Designing a minibinder for a Streptomyces HEPN domain protein

The target is a SAV-6107-like HEPN domain-containing protein from Streptomyces, possibly a single domain of it. Its binding site is a helical surface and an adjoining loop, where aromatic and aliphatic side chains lie among several arginines.

Target sequence: MAIDRLTEAHRCGRLYAALAALERLGEGAHHSLGRPGTRRQVSTEPRKHLTVHLWQAGRYLAAAARRGEGPAAAVVFRQLPDLLPLRRELPGEIRDPAERARFQEGVQEQEAAIGKALAEL

Starting binder, 90 residues: MSKKRKSDDENLDEIVELLKRFIRFNPPFAPLFGNKEKLKKLIKKASGKDEETIIDLVKELADESGIDDASDEEIEFLAGIIEALLQEFQ

Predicted complex (target, then binder):
């Protein structure tokens, strides 16, 4: 039970980082996942605050291609299938401090993975 | 041109394989994971089409495959993935 929740929180953090990167590539300066407080909202209520961005992932890739960021966005997009929720929905709430710490670790690990993959372009 | 034809087949295969990875973890459409031929037909029909047409094509495929519990959001997600893949690989 607790291990499953920690794993889900870590995965949510990874997904958040990938979607935030993809949104930034597609939307540029106006990106909601990069706003102050949005990361906090996602880390506490991922179903409510992250799900809509998951549904937009294809549109972010298309928008990035139109902005000349297609190759970078494709790198990020190809990592998404491994980060999708293992259940039909994202977790409704992340309450435990340990779960929130795992979320932040997931963010950092996924940001590093994206950076490494982009450097290989 | 003959190289163009081979490149188009390689792009189709690549698009289908990536689409299968999204379907695998999208429960309403998971039954389509092993149906490469239906996915290829869907991608070919969707080529050059607008978003609304691709949504209709996904709905049609769902009906043909007995998938009747997909939400509008899940259908639109798959349609958006298809549209993005076609734009990226063309």
């Amino acid at each position: 039970m607790a291990i499953d929740r920690l794993t889900e929180a870590h995965r949510c953090g990874r997904l958040y980082a990938a979607l935030a990167a993809l949104e930034r590539l597609g939307e540029g300066a106006h990106h909601s996942l990069g706003r102050p407080g949005t990361r906090r909202q996602v880390s506490t209520e991922p179903r409510k605050h992250l799900t809509v961005h998951l549904w937009q992932a294809g549109r972010y890739l298309a928008a990035a291609a139109r902005r000349g960021e297609g190759p970078a966005a494709a790198v990020v997009f190809r990592q998404l299938p491994d980060l999708l929720p293992l259940r039909r929905e994202l977790p409704g709430e992340i309450r435990d401090p340990a779960e929130r710490a795992r979320f932040q670790e997931g963010v950092q690990e996924q940001e590093a993975a994206i950076g490494k993959a982009l450097a290989e372009l | 041109m003959s190289k163009k034809r081979k490149s188009d087949d390689e792009n189709l295969d690549e698009i289908v394989e990536l689409l299968k990875r999204f379907i695998r973890f999208n429960p309403p459409f998971a039954p389509l994971f092993g149906n490469k031929e239906k996915l290829k037909k869907l991608i070919k029909k969707a080529s050059g089409k607008d978003e609304e047409t691709i949504i209709d094509l996904v709905k049609e495929l769902a009906d043909e495959s007995g998938i009747d519990d997909a939400s509008d959001e899940e259908i639109e997600f798959l349609a958006g993935i298809i549209e993005a893949l076609l734009q990226e690989f063309q």

The binder initially presents helices 1 and 4 to the site. Every structure and binding outcome here is computed, not measured. Each step changes the parent sequence, meaning the best design so far, and is compared with it.

Step 1. Is binding diminished by E to D at position 73, E to Q at 74 and Q to N at 87? Prediction: Yes, diminished. In the parent, binder E73 rests against target W55, binder E74 forms a salt bridge with target R88, and binder Q87 grazes target A62. The variant has no reliable docked position. Shorter reach and a lost charge may both contribute. The changes are dropped.

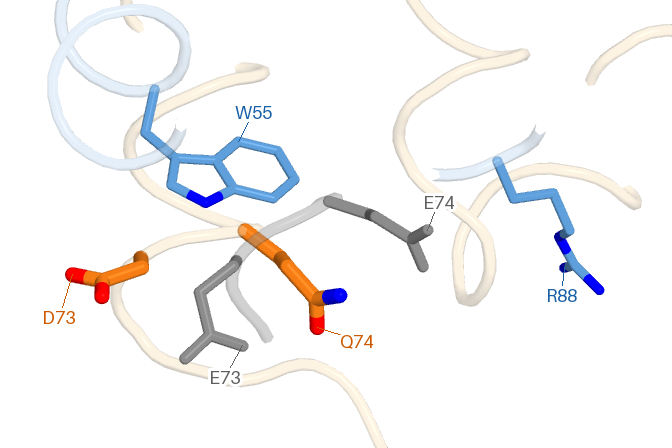
E to D at 73 and E to Q at 74 near target W55 and R88, with old side chains gray, new ones orange and target residues blue. Here and below, any dashes link polar atoms that lie close in one sampled model; the text goes by what most predictions agree on, which may be fewer bonds.

Step 2. Do F to L at position 22, E to M at 74 and A to Q at 84 make a gain-of-binding variant? Prediction: No, it loses binding. The model cannot place it with confidence. Binder F22 had filled a hydrophobic patch of target F77, L80 and P81, and binder A84 lay against target G58 and L61. A smaller leucine, a bulkier glutamine or the missing charge at 74 could each be responsible. The parent stays.

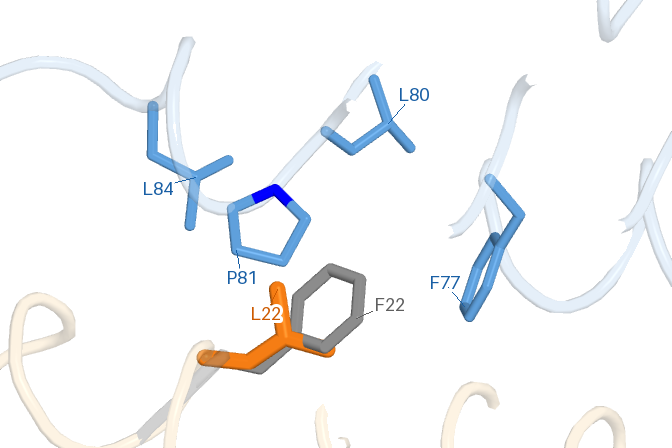
F to L at 22, overlaid on the earlier pose, beside target F77, L80, P81 and L84.

Step 3. Gain, loss or no change from L to F at both positions 18 and 85? Prediction: Essentially no change. Binder position 18 extends its contact from target R78 to F77 and P81 as well, while position 85 keeps touching target F77. Binder A84 loses target G58. The rings apparently fit without net benefit, and neither is kept.

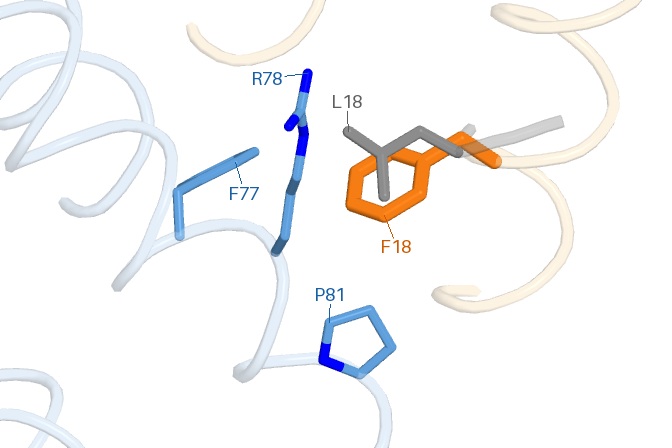
L to F at 18 beside target F77, R78 and P81.

Step 4. Assess whether L to F at position 18 with E to D at 74 damages binding. Prediction: It doesn't; binding is about stable. Binder F18 again spreads over the target, but the shorter D74 loses the salt bridge to target R88. Binder E14 also lets go of target R78, while binder E76 pairs with target R59. These surface charge pairs seem exchangeable here. The parent stays.

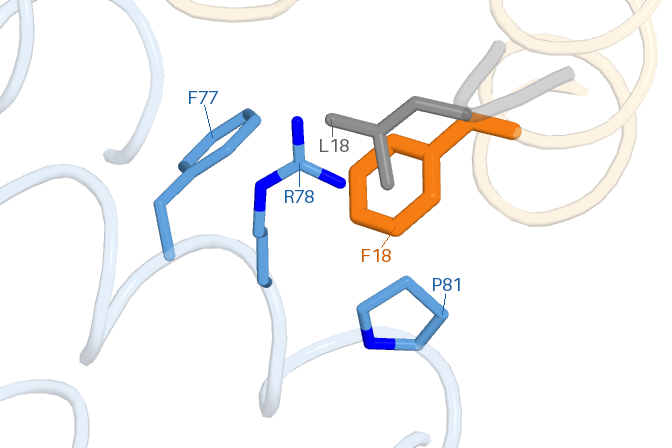
L to F at 18 with target F77, R78 and P81.

Step 5. Sort F to L at position 89 into one of three bins: stronger binder, weaker binder or no change. Prediction: Stronger binder. Binder F89, in the terminal loop, lay against target R78, which the leucine only brushes. The contacts do not explain the gain, although a smaller residue may let the chain end settle more easily. L89 is carried forward.

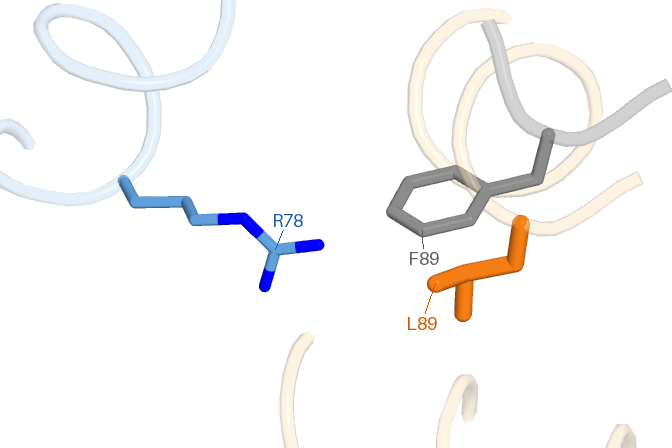
F to L at 89 beside target R78.

Step 6. Is binding diminished by K to R at position 20, E to D at 73 and F to K at 77? Prediction: Yes, greatly diminished. Binder F77 had covered target L54 and W55; the lysine instead sits by target R59, where like charges probably repel. Binder D73 loses target W55, and position 20 makes no lasting contact either way. The binder shifts, breaking the salt bridges from its E51 and D69 to target R59 and R88. Nothing is kept.

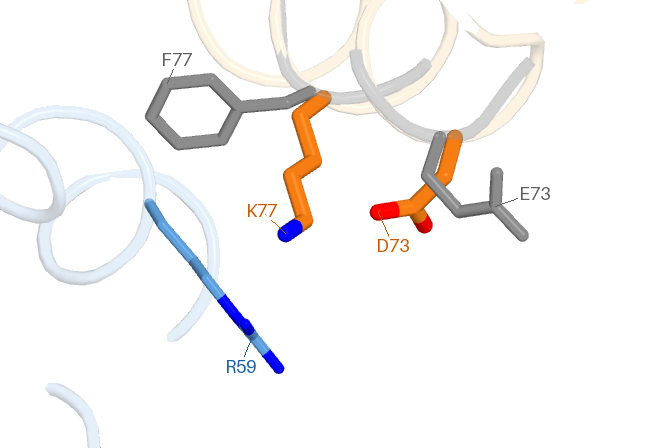
F to K at 77 and E to D at 73 near target R59, with the old binder overlaid on the new pose.

Step 7. Should F to M at position 77 with L to F at 85 be considered a gain-of-binding variant? Prediction: No, it loses binding heavily. Binder M77 touches target W55 and Q56 but gives up L54, and the binder moves, losing the same salt bridges as in step 6. Binder F85 still meets target F77 and was tolerated in step 3, so suspicion falls on the methionine, though it is not tested alone. The parent stays.

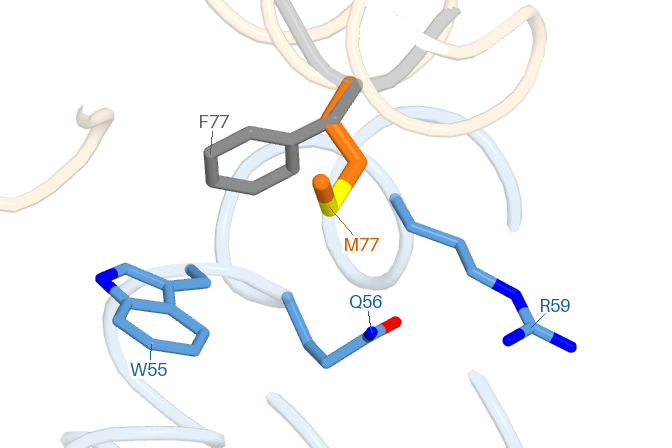
F to M at 77 near target W55, Q56 and R59, with the old binder overlaid on the new pose.

Step 8. Gain, loss or no change from P to F at position 28, E to Q at 74 and L to V at 89? Prediction: A large loss. No dependable complex emerges. Binder P28 and L89 had only skimmed target R88 and R78, respectively. Step 4 tolerated losing the salt bridge at 74, so replacing a loop-shaping proline is another plausible cause. All are discarded.

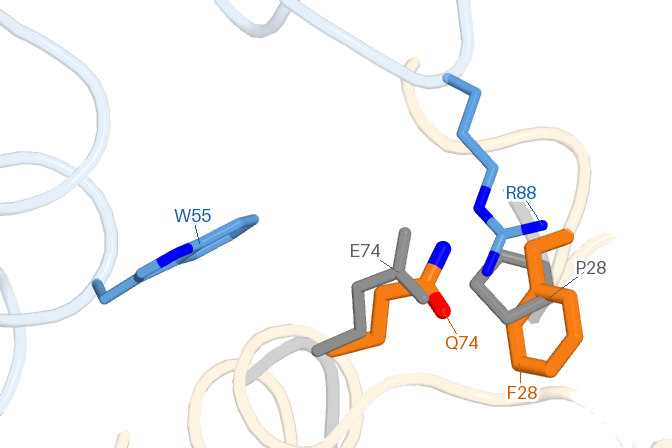
E to Q at 74 and P to F at 28, overlaid on the earlier pose, near target W55 and R88.

Step 9. Assess whether R to K at position 24, F to Q at 25 and G to F at 80 damage binding. Prediction: They don't; binding improves. Binder G80 hardly reached target G58, whereas F80 lies across G58 and R59. A target glycine leaves room that a ring can plausibly fill. Binder Q25 settles on target L84, replacing faint contacts with P85 and L86, and position 24 stays free. Credit cannot be divided, and all three enter the parent sequence.

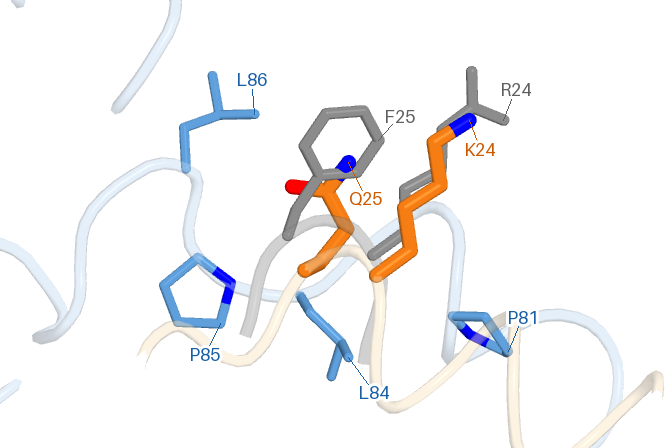
F to Q at 25 and R to K at 24 near target P81, L84, P85 and L86.

Step 10. Sort A to Y at position 84 with L to M at 85: stronger binder, weaker binder or no change? Prediction: Much weaker binder. The variant finds no convincing placement. In the parent, binder A84 fits against target G58 and L61, and binder L85 against target F77. Tyrosine probably overcrowds the space, as glutamine may have in step 2, but neither is isolated. The parent stays.

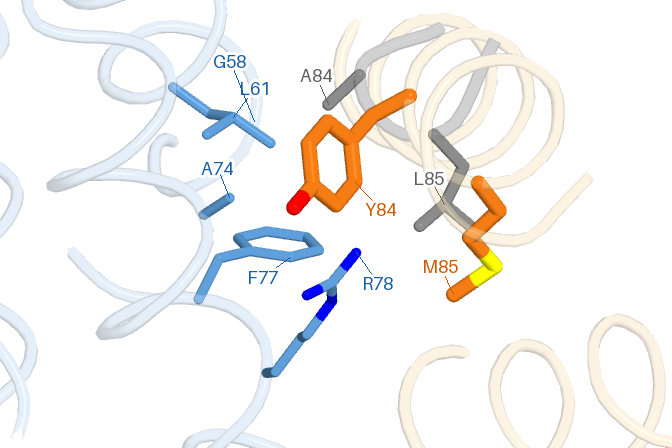
A to Y at 84 and L to M at 85 near target G58, L61, A74, F77 and R78.

Step 11. Is binding diminished by L to A at position 18? Prediction: Yes, severely. Binder L18 in helix 1 leans on target R78, and with alanine the docking becomes uncertain. This single change suggests that the present parent relies on leucine's bulk, either against the arginine or to support its own helices. It is not kept.

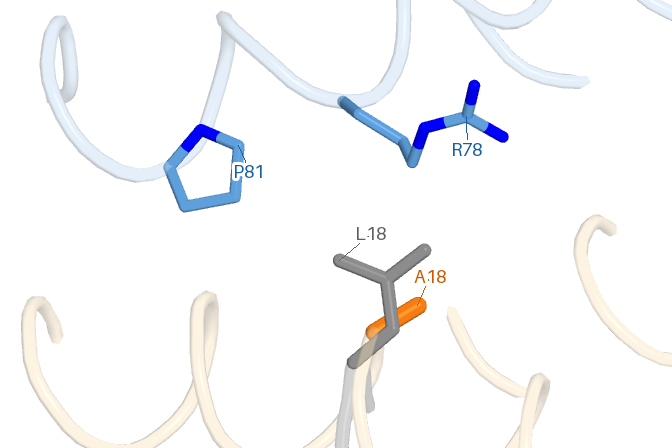
L to A at 18 near target R78 and P81.

Step 12. Do N to S at position 26, A to K at 30 and F to Q at 77 make a gain-of-binding variant? Prediction: Yes, it gains binding. The binder's previously idle loop positions engage: S26 touches target W55, and K30 forms a salt bridge with target E89. Binder Q77 keeps target W55 but releases L54. The binder repositions, bringing its L18 onto target P81, while its R21 trades a salt bridge with target D82 for hydrogen bonds to the backbone of P81 and L84. The new arrangement may matter more than any one change. All three are carried forward.

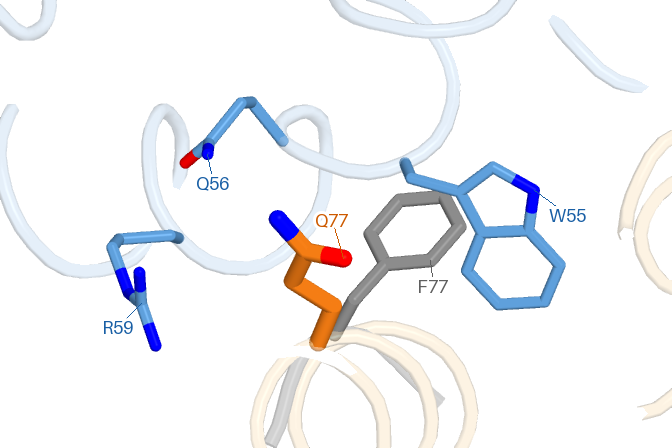
F to Q at 77 near target W55, Q56 and R59, with the old binder overlaid on the new pose.

Step 13. Gain, loss or no change from R to K at position 21 and K to E at 24? Prediction: Loss. Binder K21 keeps the backbone hydrogen bond to target P81 but loses the one to L84, along with contact to L86. Binder E24 lies along target R87 and R88, as the lysine did, and adds hydrogen bonds to their backbone. Despite this seemingly good charge match, the pair is dropped.

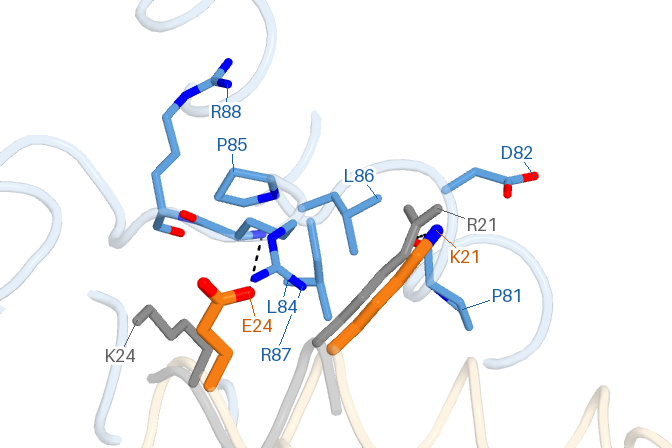
R to K at 21 and K to E at 24 near target P81, L84, L86, R87 and R88.

Step 14. Assess whether R to K at position 21 alone damages binding. Prediction: It doesn't; binding is roughly stable. The lysine again lacks the hydrogen bond to target L84, but keeps the one to P81 and touches L84 and L86. This points to E24, alone or combined with K21, as the problem in step 13, for reasons its contacts leave unclear. The parent keeps R21.

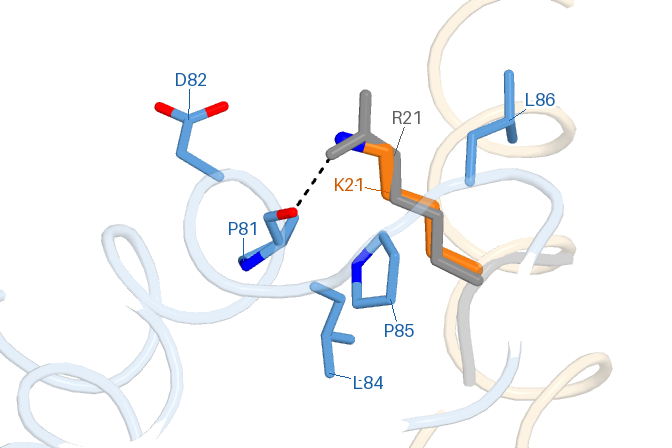
R to K at 21 near target P81, D82, L84, P85 and L86.

Step 15. Sort Q to G at position 25, S to R at 26 and E to R at 88, taken together: stronger binder, weaker binder or no change? Prediction: Much weaker binder. No trustworthy pose remains. Glycine removes binder Q25's side chain, which had hydrogen-bonded to the backbone of target R88 and L90. Arginine may crowd target W55 from position 26, and at 88 it turns a salt bridge with target R78 into likely repulsion. None is kept.

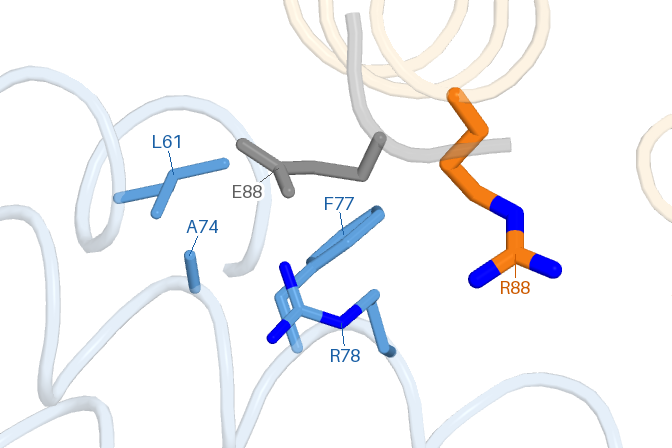
E to R at 88, overlaid on the earlier pose, near target L61, A74, F77 and R78.

Step 16. Is binding diminished by R to N at position 21, E to V at 73 and E to K at 76? Prediction: Yes, sharply. The model no longer settles on a complex. Binder E73 and E76 both paired with target R59; valine removes one charge and lysine reverses the other. Asparagine may also be too short to reach the target backbone that arginine and lysine contact. The parent stays.

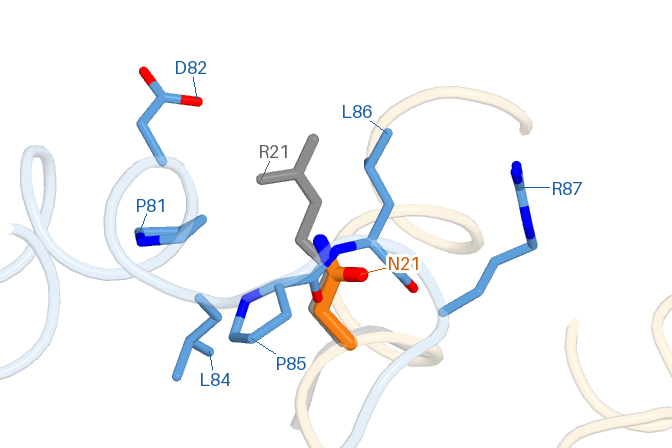
R to N at 21, overlaid on the earlier pose, near target P81, L84 and L86.

Step 17. Should I to Y at position 81 with L to W at 85 be considered a gain-of-binding variant? Prediction: No, it loses a great deal of binding. Binder I81 and L85 sit against target W55 and F77, respectively, and the variant cannot be docked reliably. Two large rings probably exceed the room available, even though phenylalanine fitted at 85 in an earlier parent. Both are discarded.

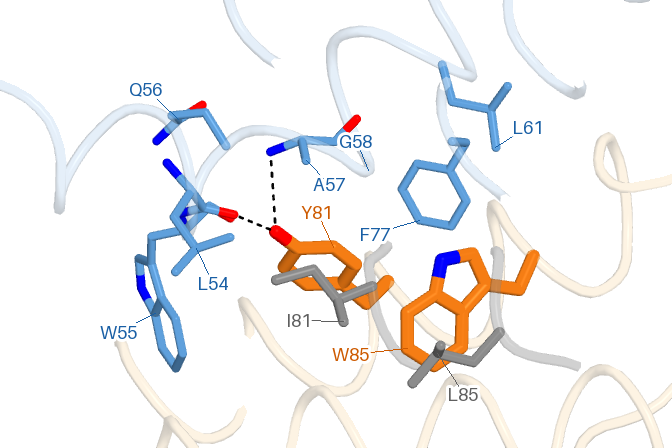
I to Y at 81 and L to W at 85 near target W55, G58, L61 and F77.

Step 18. Gain, loss or no change from L to A at position 18 and E to H at 88? Prediction: Gain. Binder A18 retains leucine's contact with target P81. Binder H88 gives up target F77 and the salt bridge to R78, keeps A74 and reaches L61. Binder F22 leaves target P81 and picks up F77 and L80. The same alanine was costly in step 11, so its effect apparently depends on the shifted pose or the accompanying histidine. Both changes are kept.

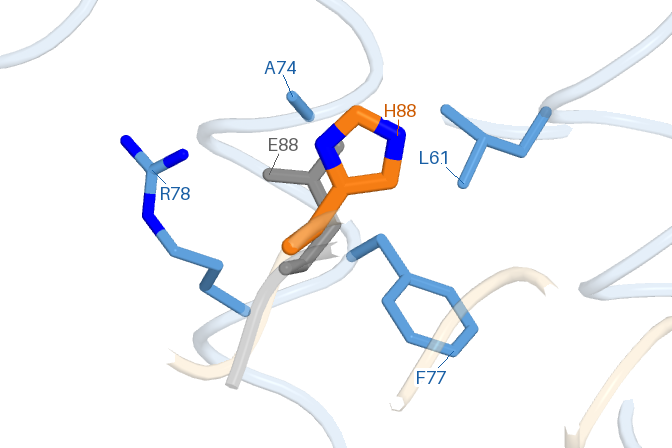
E to H at 88 near target L61, A74, F77 and R78.

The step 18 design is the best overall, with a confidently modelled interface and far better predicted binding than the start. It combines the changes from steps 5, 9, 12 and 18.

Final binder: MSKKRKSDDENLDEIVEALKRFIKQSPPFKPLFGNKEKLKKLIKKASGKDEETIIDLVKELADESGIDDASDEEIEQLAFIIEALLQHLQ

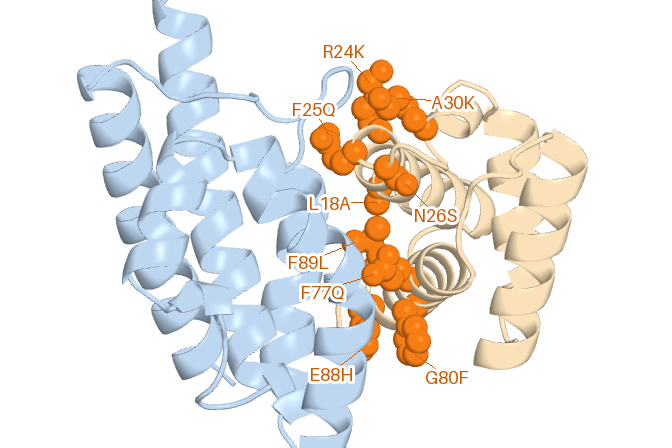
The final complex, with the target pale blue, the binder pale orange and side chains that differ from the start as orange spheres.

What does this target want from a binder? The predictions favor closely fitted hydrophobic packing on its helices. Binder F22 covers target L54, F77, L80 and L84, and binder F80 lies over target G58, R59 and A62. Aliphatic residues at binder positions 78 and 81 meet target W55, alongside the polar S26 and Q77. A small residue at binder 84 and a leucine at 85 suit target F77, while binder H88 rests on target L61 and A74.

Around that core, the predictions favor polar side chains with reach: arginine or lysine at binder 21 and glutamine at 25 for the target's backbone, lysine at 30 for target E89, and glutamates at 73 and 76 for target R59. They also prefer leucine to phenylalanine at binder 89.

They disfavor positive charge facing target R59 or R78, glutamate at binder 24, bulk at 84, and large rings at 81 and 85 together, although these warnings come from combined changes. Position 18 shows that a side chain predicted to be needed in one setting can be spared in another, so each preference is best rechecked whenever the pose moves.